The target is a GntR family transcriptional regulator from Anaerococcus.

Target sequence: MFLEIDFKSDLPIYEQIRRGIIIGLANGQINPGDKLPSVREMAENIGINLHTVNKAYKLLEADGVLTMDRRYGSLISEEKNAMKDFDADKISGELDYLLAICKLKGLKKEDFINHINKKWENKND

Starting minibinder: HLSVDEQIALTQRLMKEFSDEWFAIKGTGDDSAASRARLDQLIDIVAALEGRLIKLLQERAAQ

All structures and binding outcomes here are computed predictions, not measurements.

## Mutant 1: Ser19Glu, Asp44Gln

In the starting design, the first template, Ser19 on helix 1 hydrogen-bonds to target His51, and Asp44 on helix 2 forms a salt bridge with target Lys55. With both mutated, predicted binding is much weaker. No reliable complex emerges; crowding by glutamate, the lost charge at 44, or both could be responsible.

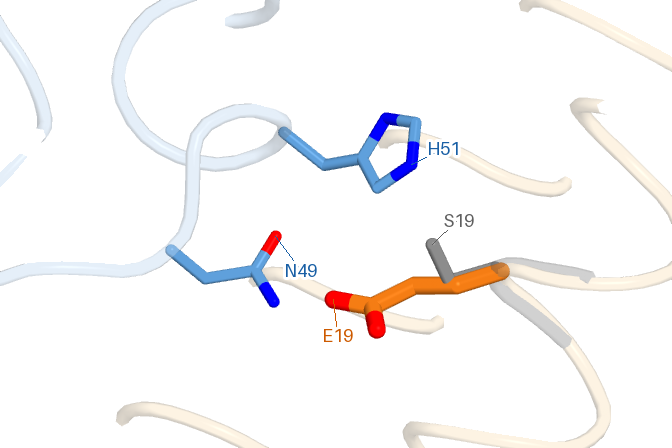
Ser19Glu overlaid on the template's pose, with the old side chain gray, the new one orange, and target Asn49 and His51 blue. Here and below, any dashes link polar atoms that lie close in one sampled model; the text follows the consensus of the predictions, so the two can differ.

## Mutant 2: Glu50Asn

Binder Glu50, on helix 2, rests against target Ile48 and Asn49 and hydrogen-bonds to the Asn49 backbone and to Thr52. The mutation is predicted to be strongly deleterious. The binder's placement becomes uncertain, probably because the shorter, neutral asparagine cannot reproduce those bonds.

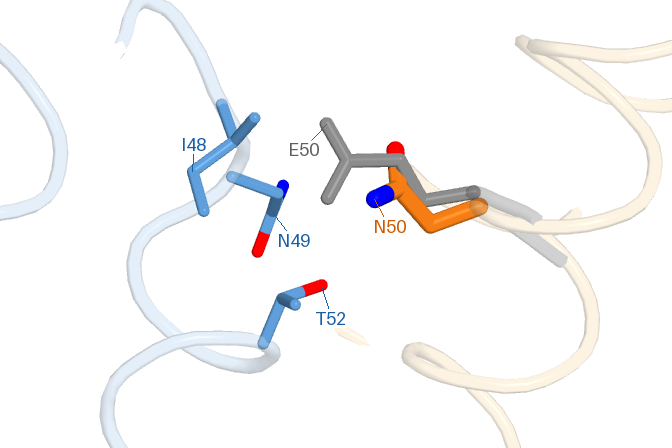
Glu50Asn overlaid on the template's pose beside target Ile48, Asn49 and Thr52.

## Mutant 3: Val46Thr

Binder Val46, on helix 2, lies against target His51. The mutant is far inferior by the score and has no dependable pose. Threonine has nearly valine's shape but swaps a methyl for a hydroxyl, which suggests this contact needs to be nonpolar.

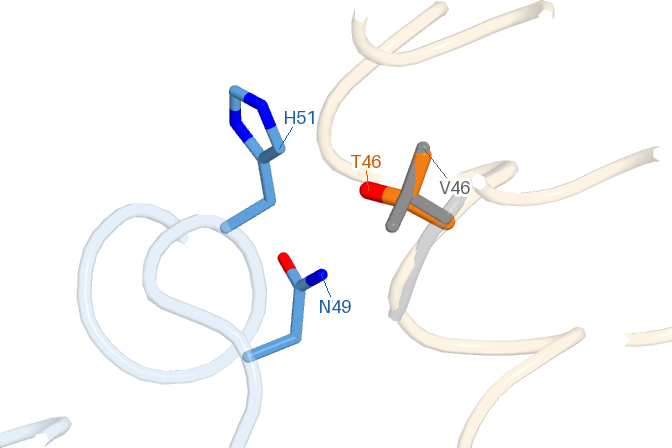
Val46Thr superimposed on the template near target Asn49 and His51.

## Mutant 4: Trp22Tyr

From helix 1, binder Trp22 also meets target His51. Predicted binding is greatly reduced with tyrosine, and the complex is poorly defined. In this template, the smaller ring may supply too little packing.

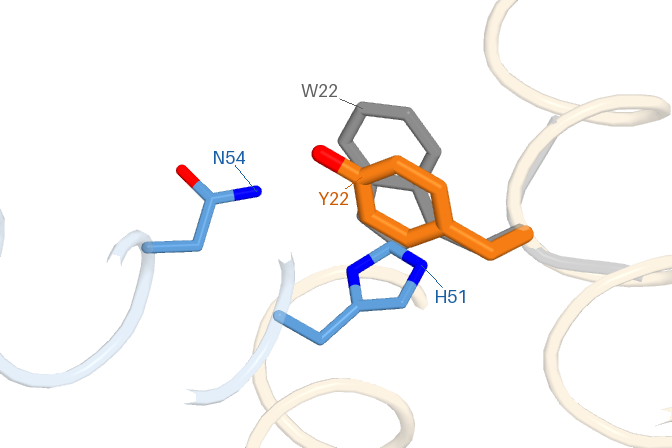
Trp22Tyr superimposed on the template near target His51 and Asn54.

## Mutant 5: Ile43Gln, Gln58Phe

On binder helix 2, Ile43 contacts target Asn54, Lys55 and Lys58, while binder Gln58 hydrogen-bonds to the backbone of target Phe7 and touches Lys8. Together the mutations are predicted to be highly deleterious. Without a credible pose, lost packing at 43 cannot be separated from a lost hydrogen bond at 58.

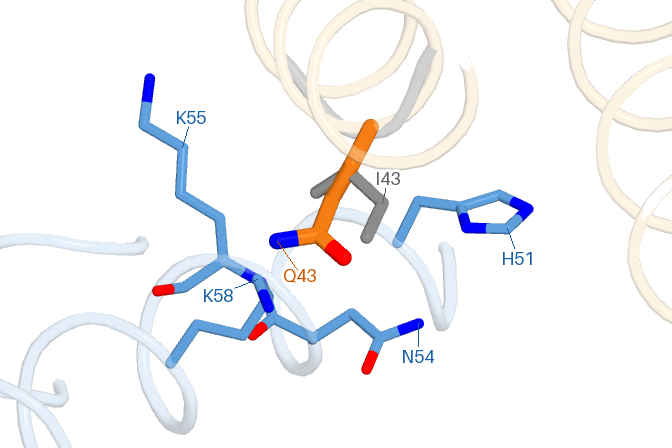
Ile43Gln overlaid on the template's pose among target His51, Asn54, Lys55 and Lys58.

## Mutant 6: Trp22Leu

Leucine replaces the binder's tryptophan against target His51. Predicted binding is far weaker, with no settled arrangement of the chains. A small, branched side chain probably covers the histidine less well than a broad ring.

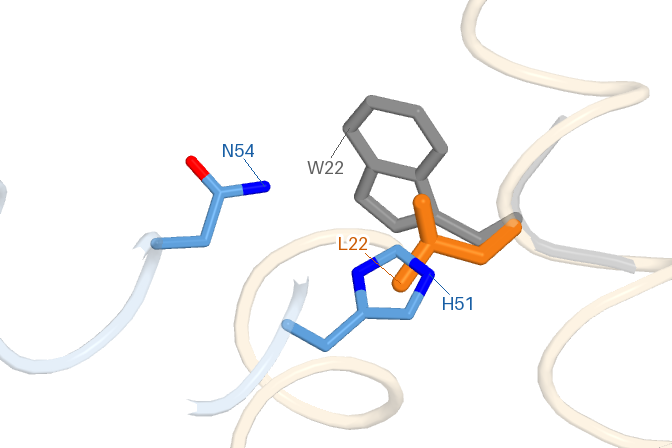
Trp22Leu superimposed on the template near target His51 and Asn54.

## Mutant 7: Ala47Val, Ala48Asp

On helix 2, binder Ala47 only grazes target Tyr14, Thr52 and Lys55, and binder Ala48 makes no lasting contact. This mutant is superior by the score and becomes the template. Val47 now packs against all three target residues, while Asp48 stays out of contact, and binder Lys55 loses its salt bridge to target Asp10. Better filling by valine is the likely reason, although neither mutation is tested alone.

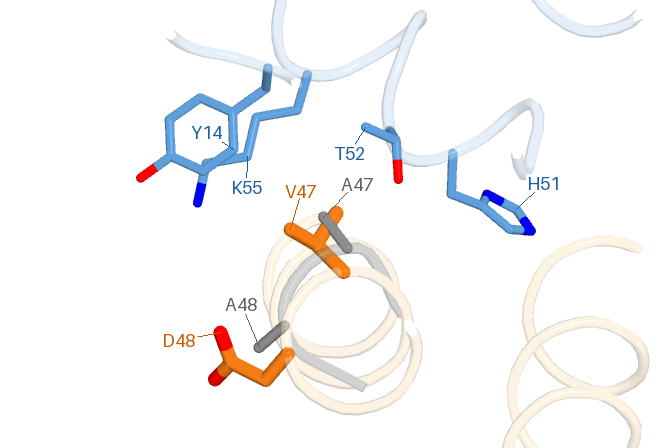
Ala47Val and Ala48Asp with target Tyr14, His51, Thr52 and Lys55.

## Mutant 8: Trp22Gln, Val46Leu

Binder Trp22 and Val46 both press on target His51. Predicted binding is sharply reduced, and no trustworthy contacts can be assigned. Glutamine removes the aromatic surface, and leucine may fit poorly in valine's space; either could explain the result.

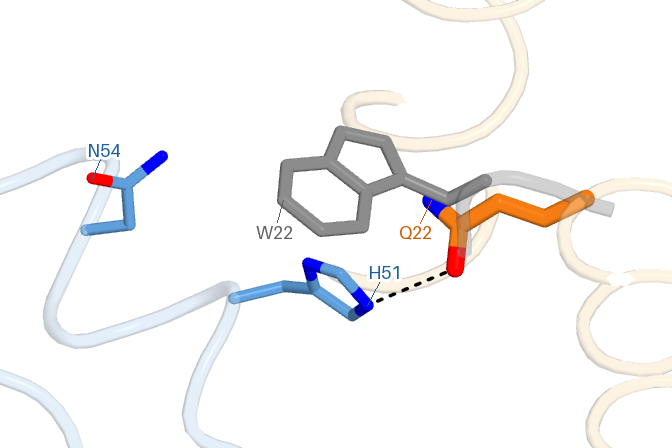
Trp22Gln with target His51 and Asn54.

## Mutant 9: Trp22Tyr, Gly51Ala

Binder Trp22 contacts target His51, whereas binder Gly51, on helix 2, has no consistent target partner. Predicted binding is improved, and both mutations enter the template. Tyr22 keeps the histidine contact and hydrogen-bonds to target Asn54; binder Phe23 gains packing against target His51, as does binder Ile43 against target Lys58.

Ala51 remains out of contact but may stabilize the helix, as alanine often does relative to glycine. Since Trp22Tyr alone fares badly in mutant 4, its effect seems to depend on Ala51, the mutations at 47 and 48, or both.

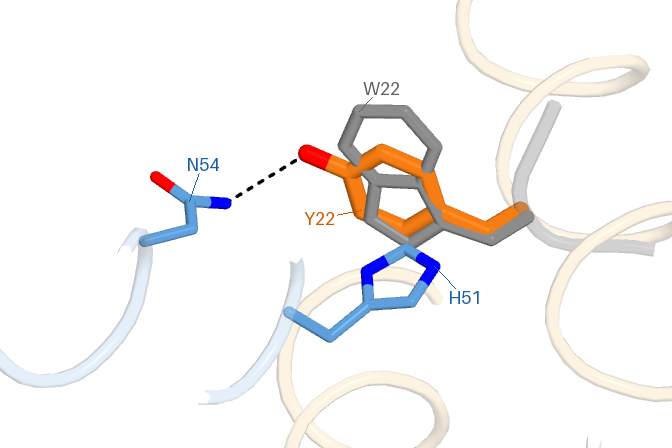
Trp22Tyr with target His51 and Asn54.

## Mutant 10: Met15Phe, Ser19Gln

On helix 1, binder Met15 touches target Asn49, and binder Ser19 hydrogen-bonds to target His51. The pair is far inferior by the score, leaving the pose unresolved. Both replacements are bulkier and may crowd this stretch of the target.

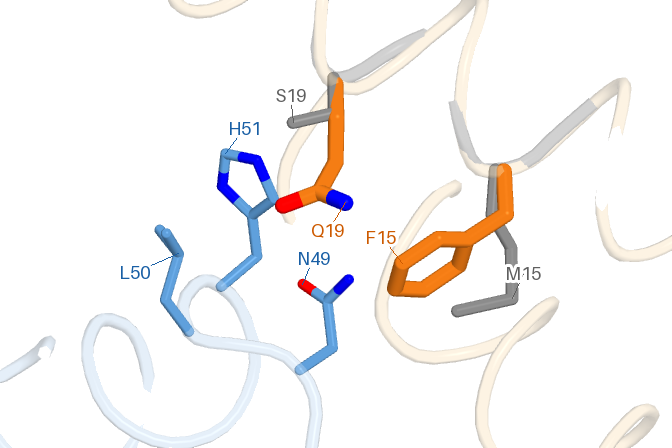
Met15Phe and Ser19Gln overlaid on the template's pose beside target Asn49, Leu50 and His51.

## Mutant 11: Phe18Tyr, Val47Ala

Binder Phe18, on helix 1, has no persistent target contact, while binder Val47 nestles against target Tyr14, Thr52 and Lys55. Predicted binding is much weaker, and no convincing complex forms. Losing valine's packing would agree with mutant 7, but the new hydroxyl at 18 could also contribute.

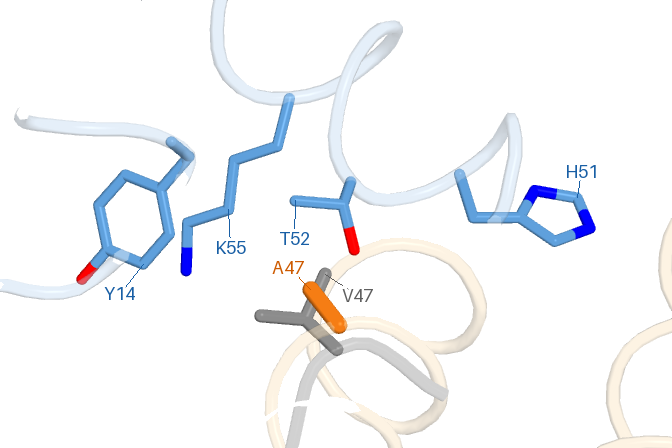
Val47Ala with target Tyr14, His51, Thr52 and Lys55.

## Mutant 12: Ile43Tyr, Asp44Tyr

Binder Ile43 lies along target Lys55 and Lys58, and binder Asp44 pairs with the charge of that Lys55. The two tyrosines are predicted to be severely deleterious. The binder cannot be placed reliably, perhaps because two large rings crowd the lysines while removing an acidic partner.

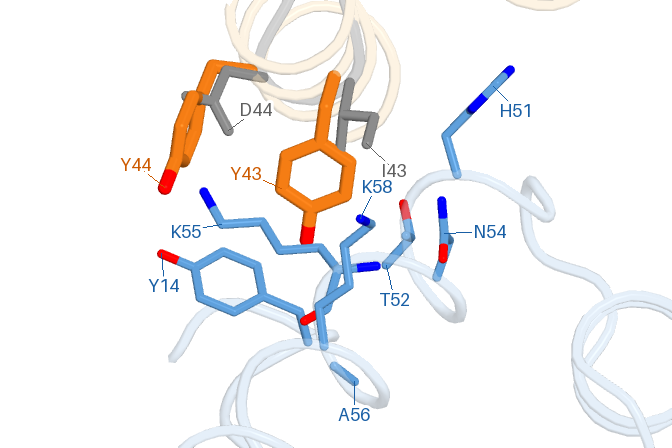
Ile43Tyr and Asp44Tyr superimposed on the template near target Tyr14, His51, Asn54, Lys55 and Lys58.

## Mutant 13: Ile43Glu

Glutamate replaces the binder's isoleucine beside target Lys55 and Lys58. Predicted binding is stronger, making this the template. Glu43 forms a salt bridge with target Lys58 and both contacts and hydrogen-bonds to target His51 and Asn54. A flexible acid appears to suit this polar, positively charged patch better than a hydrocarbon does.

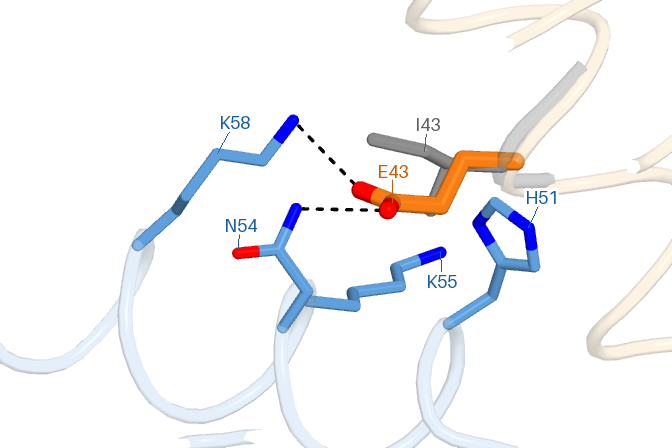
Ile43Glu with target His51, Asn54, Lys55 and Lys58.

## Mutant 14: Asp44Trp, Gln58Phe

Binder Asp44 forms a salt bridge with target Lys55, and binder Gln58 bonds to the backbone of target Phe7. The mutant is far inferior by the score. Trp44 does pack against target Tyr14 and Lys55, and Phe58 against target Phe7 and Lys8, but the polar network shifts. Binder Asp40 switches from target Lys58 to Lys55; binder Glu43 also pairs with that Lys55, losing its hydrogen bond to target His51 and its packing against Asn54. Added aromatic contact apparently fails to repay the lost polar bonds.

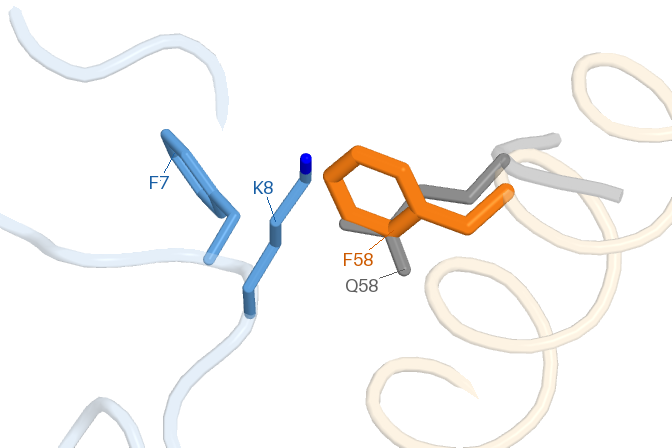
Gln58Phe with target Phe7 and Lys8.

## Mutant 15: Phe23Tyr

Binder Phe23, on helix 1, touches target Leu50 and His51. The mutation is predicted to be roughly neutral and is not carried forward. Tyr23 retains only the histidine contact, while binder Val47 regains contact with target Lys55, so the changes may offset each other.

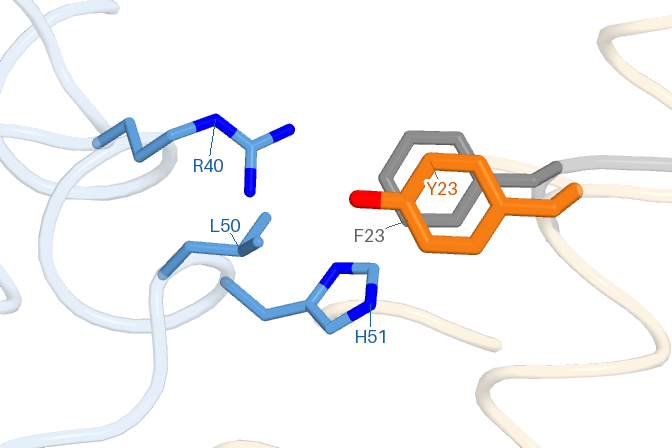
Phe23Tyr with target Arg40, Leu50 and His51.

## Mutant 16: Glu43Trp

Binder Glu43 engages target His51, Asn54 and Lys58. With tryptophan, predicted binding is greatly reduced and the pose becomes unreliable. The bulky, neutral ring cannot form the salt bridge and probably disrupts the hydrogen bonds.

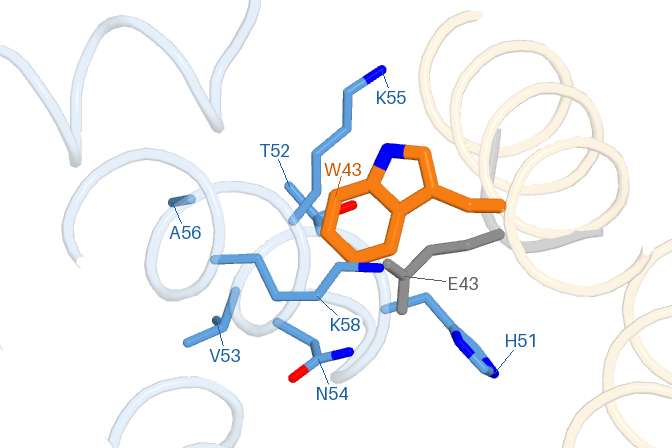
Glu43Trp overlaid on the template's pose near target His51, Asn54, Lys55 and Lys58.

## The resulting design

Mutant 13 is the best overall and far superior to the start by the score. It carries Trp22Tyr, Ile43Glu, Ala47Val, Ala48Asp and Gly51Ala.

Final sequence: HLSVDEQIALTQRLMKEFSDEYFAIKGTGDDSAASRARLDQLEDIVVDLEARLIKLLQERAAQ

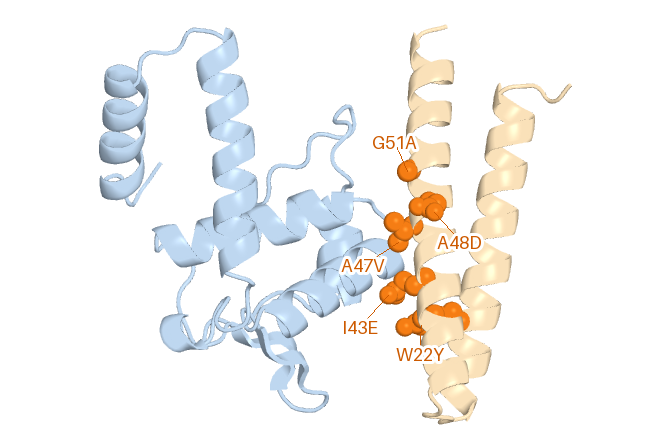
The final complex, with the target pale blue, the binder pale orange, and side chains that differ from the start as orange spheres.

## What the predictions favor

The predictions favor surrounding target His51 with a small polar residue at binder position 19, aromatic rings at 22 and 23, and nonpolar valine at 46. Tyrosine is tolerated at 23. At 22 it depends on context, and its hydrogen bond to target Asn54 is absent from the final model.

On helix 2, they favor acids at 40, 43 and 44 facing target Lys55 and Lys58, valine at 47 against target Tyr14 and Thr52, and glutamate at 50 reaching target Asn49 and Thr52. Binder Met15 adds packing against target Asn49, while binder Ile54 and Gln58 engage target Phe7. Binder Asp48 and Ala51 accompany gains without steady contacts of their own.

The models argue against shortening and neutralizing Glu50, adding polarity at 46, removing the ring at 22, enlarging 15 and 19 together, or trading the polar contacts of helix 2 for aromatic bulk.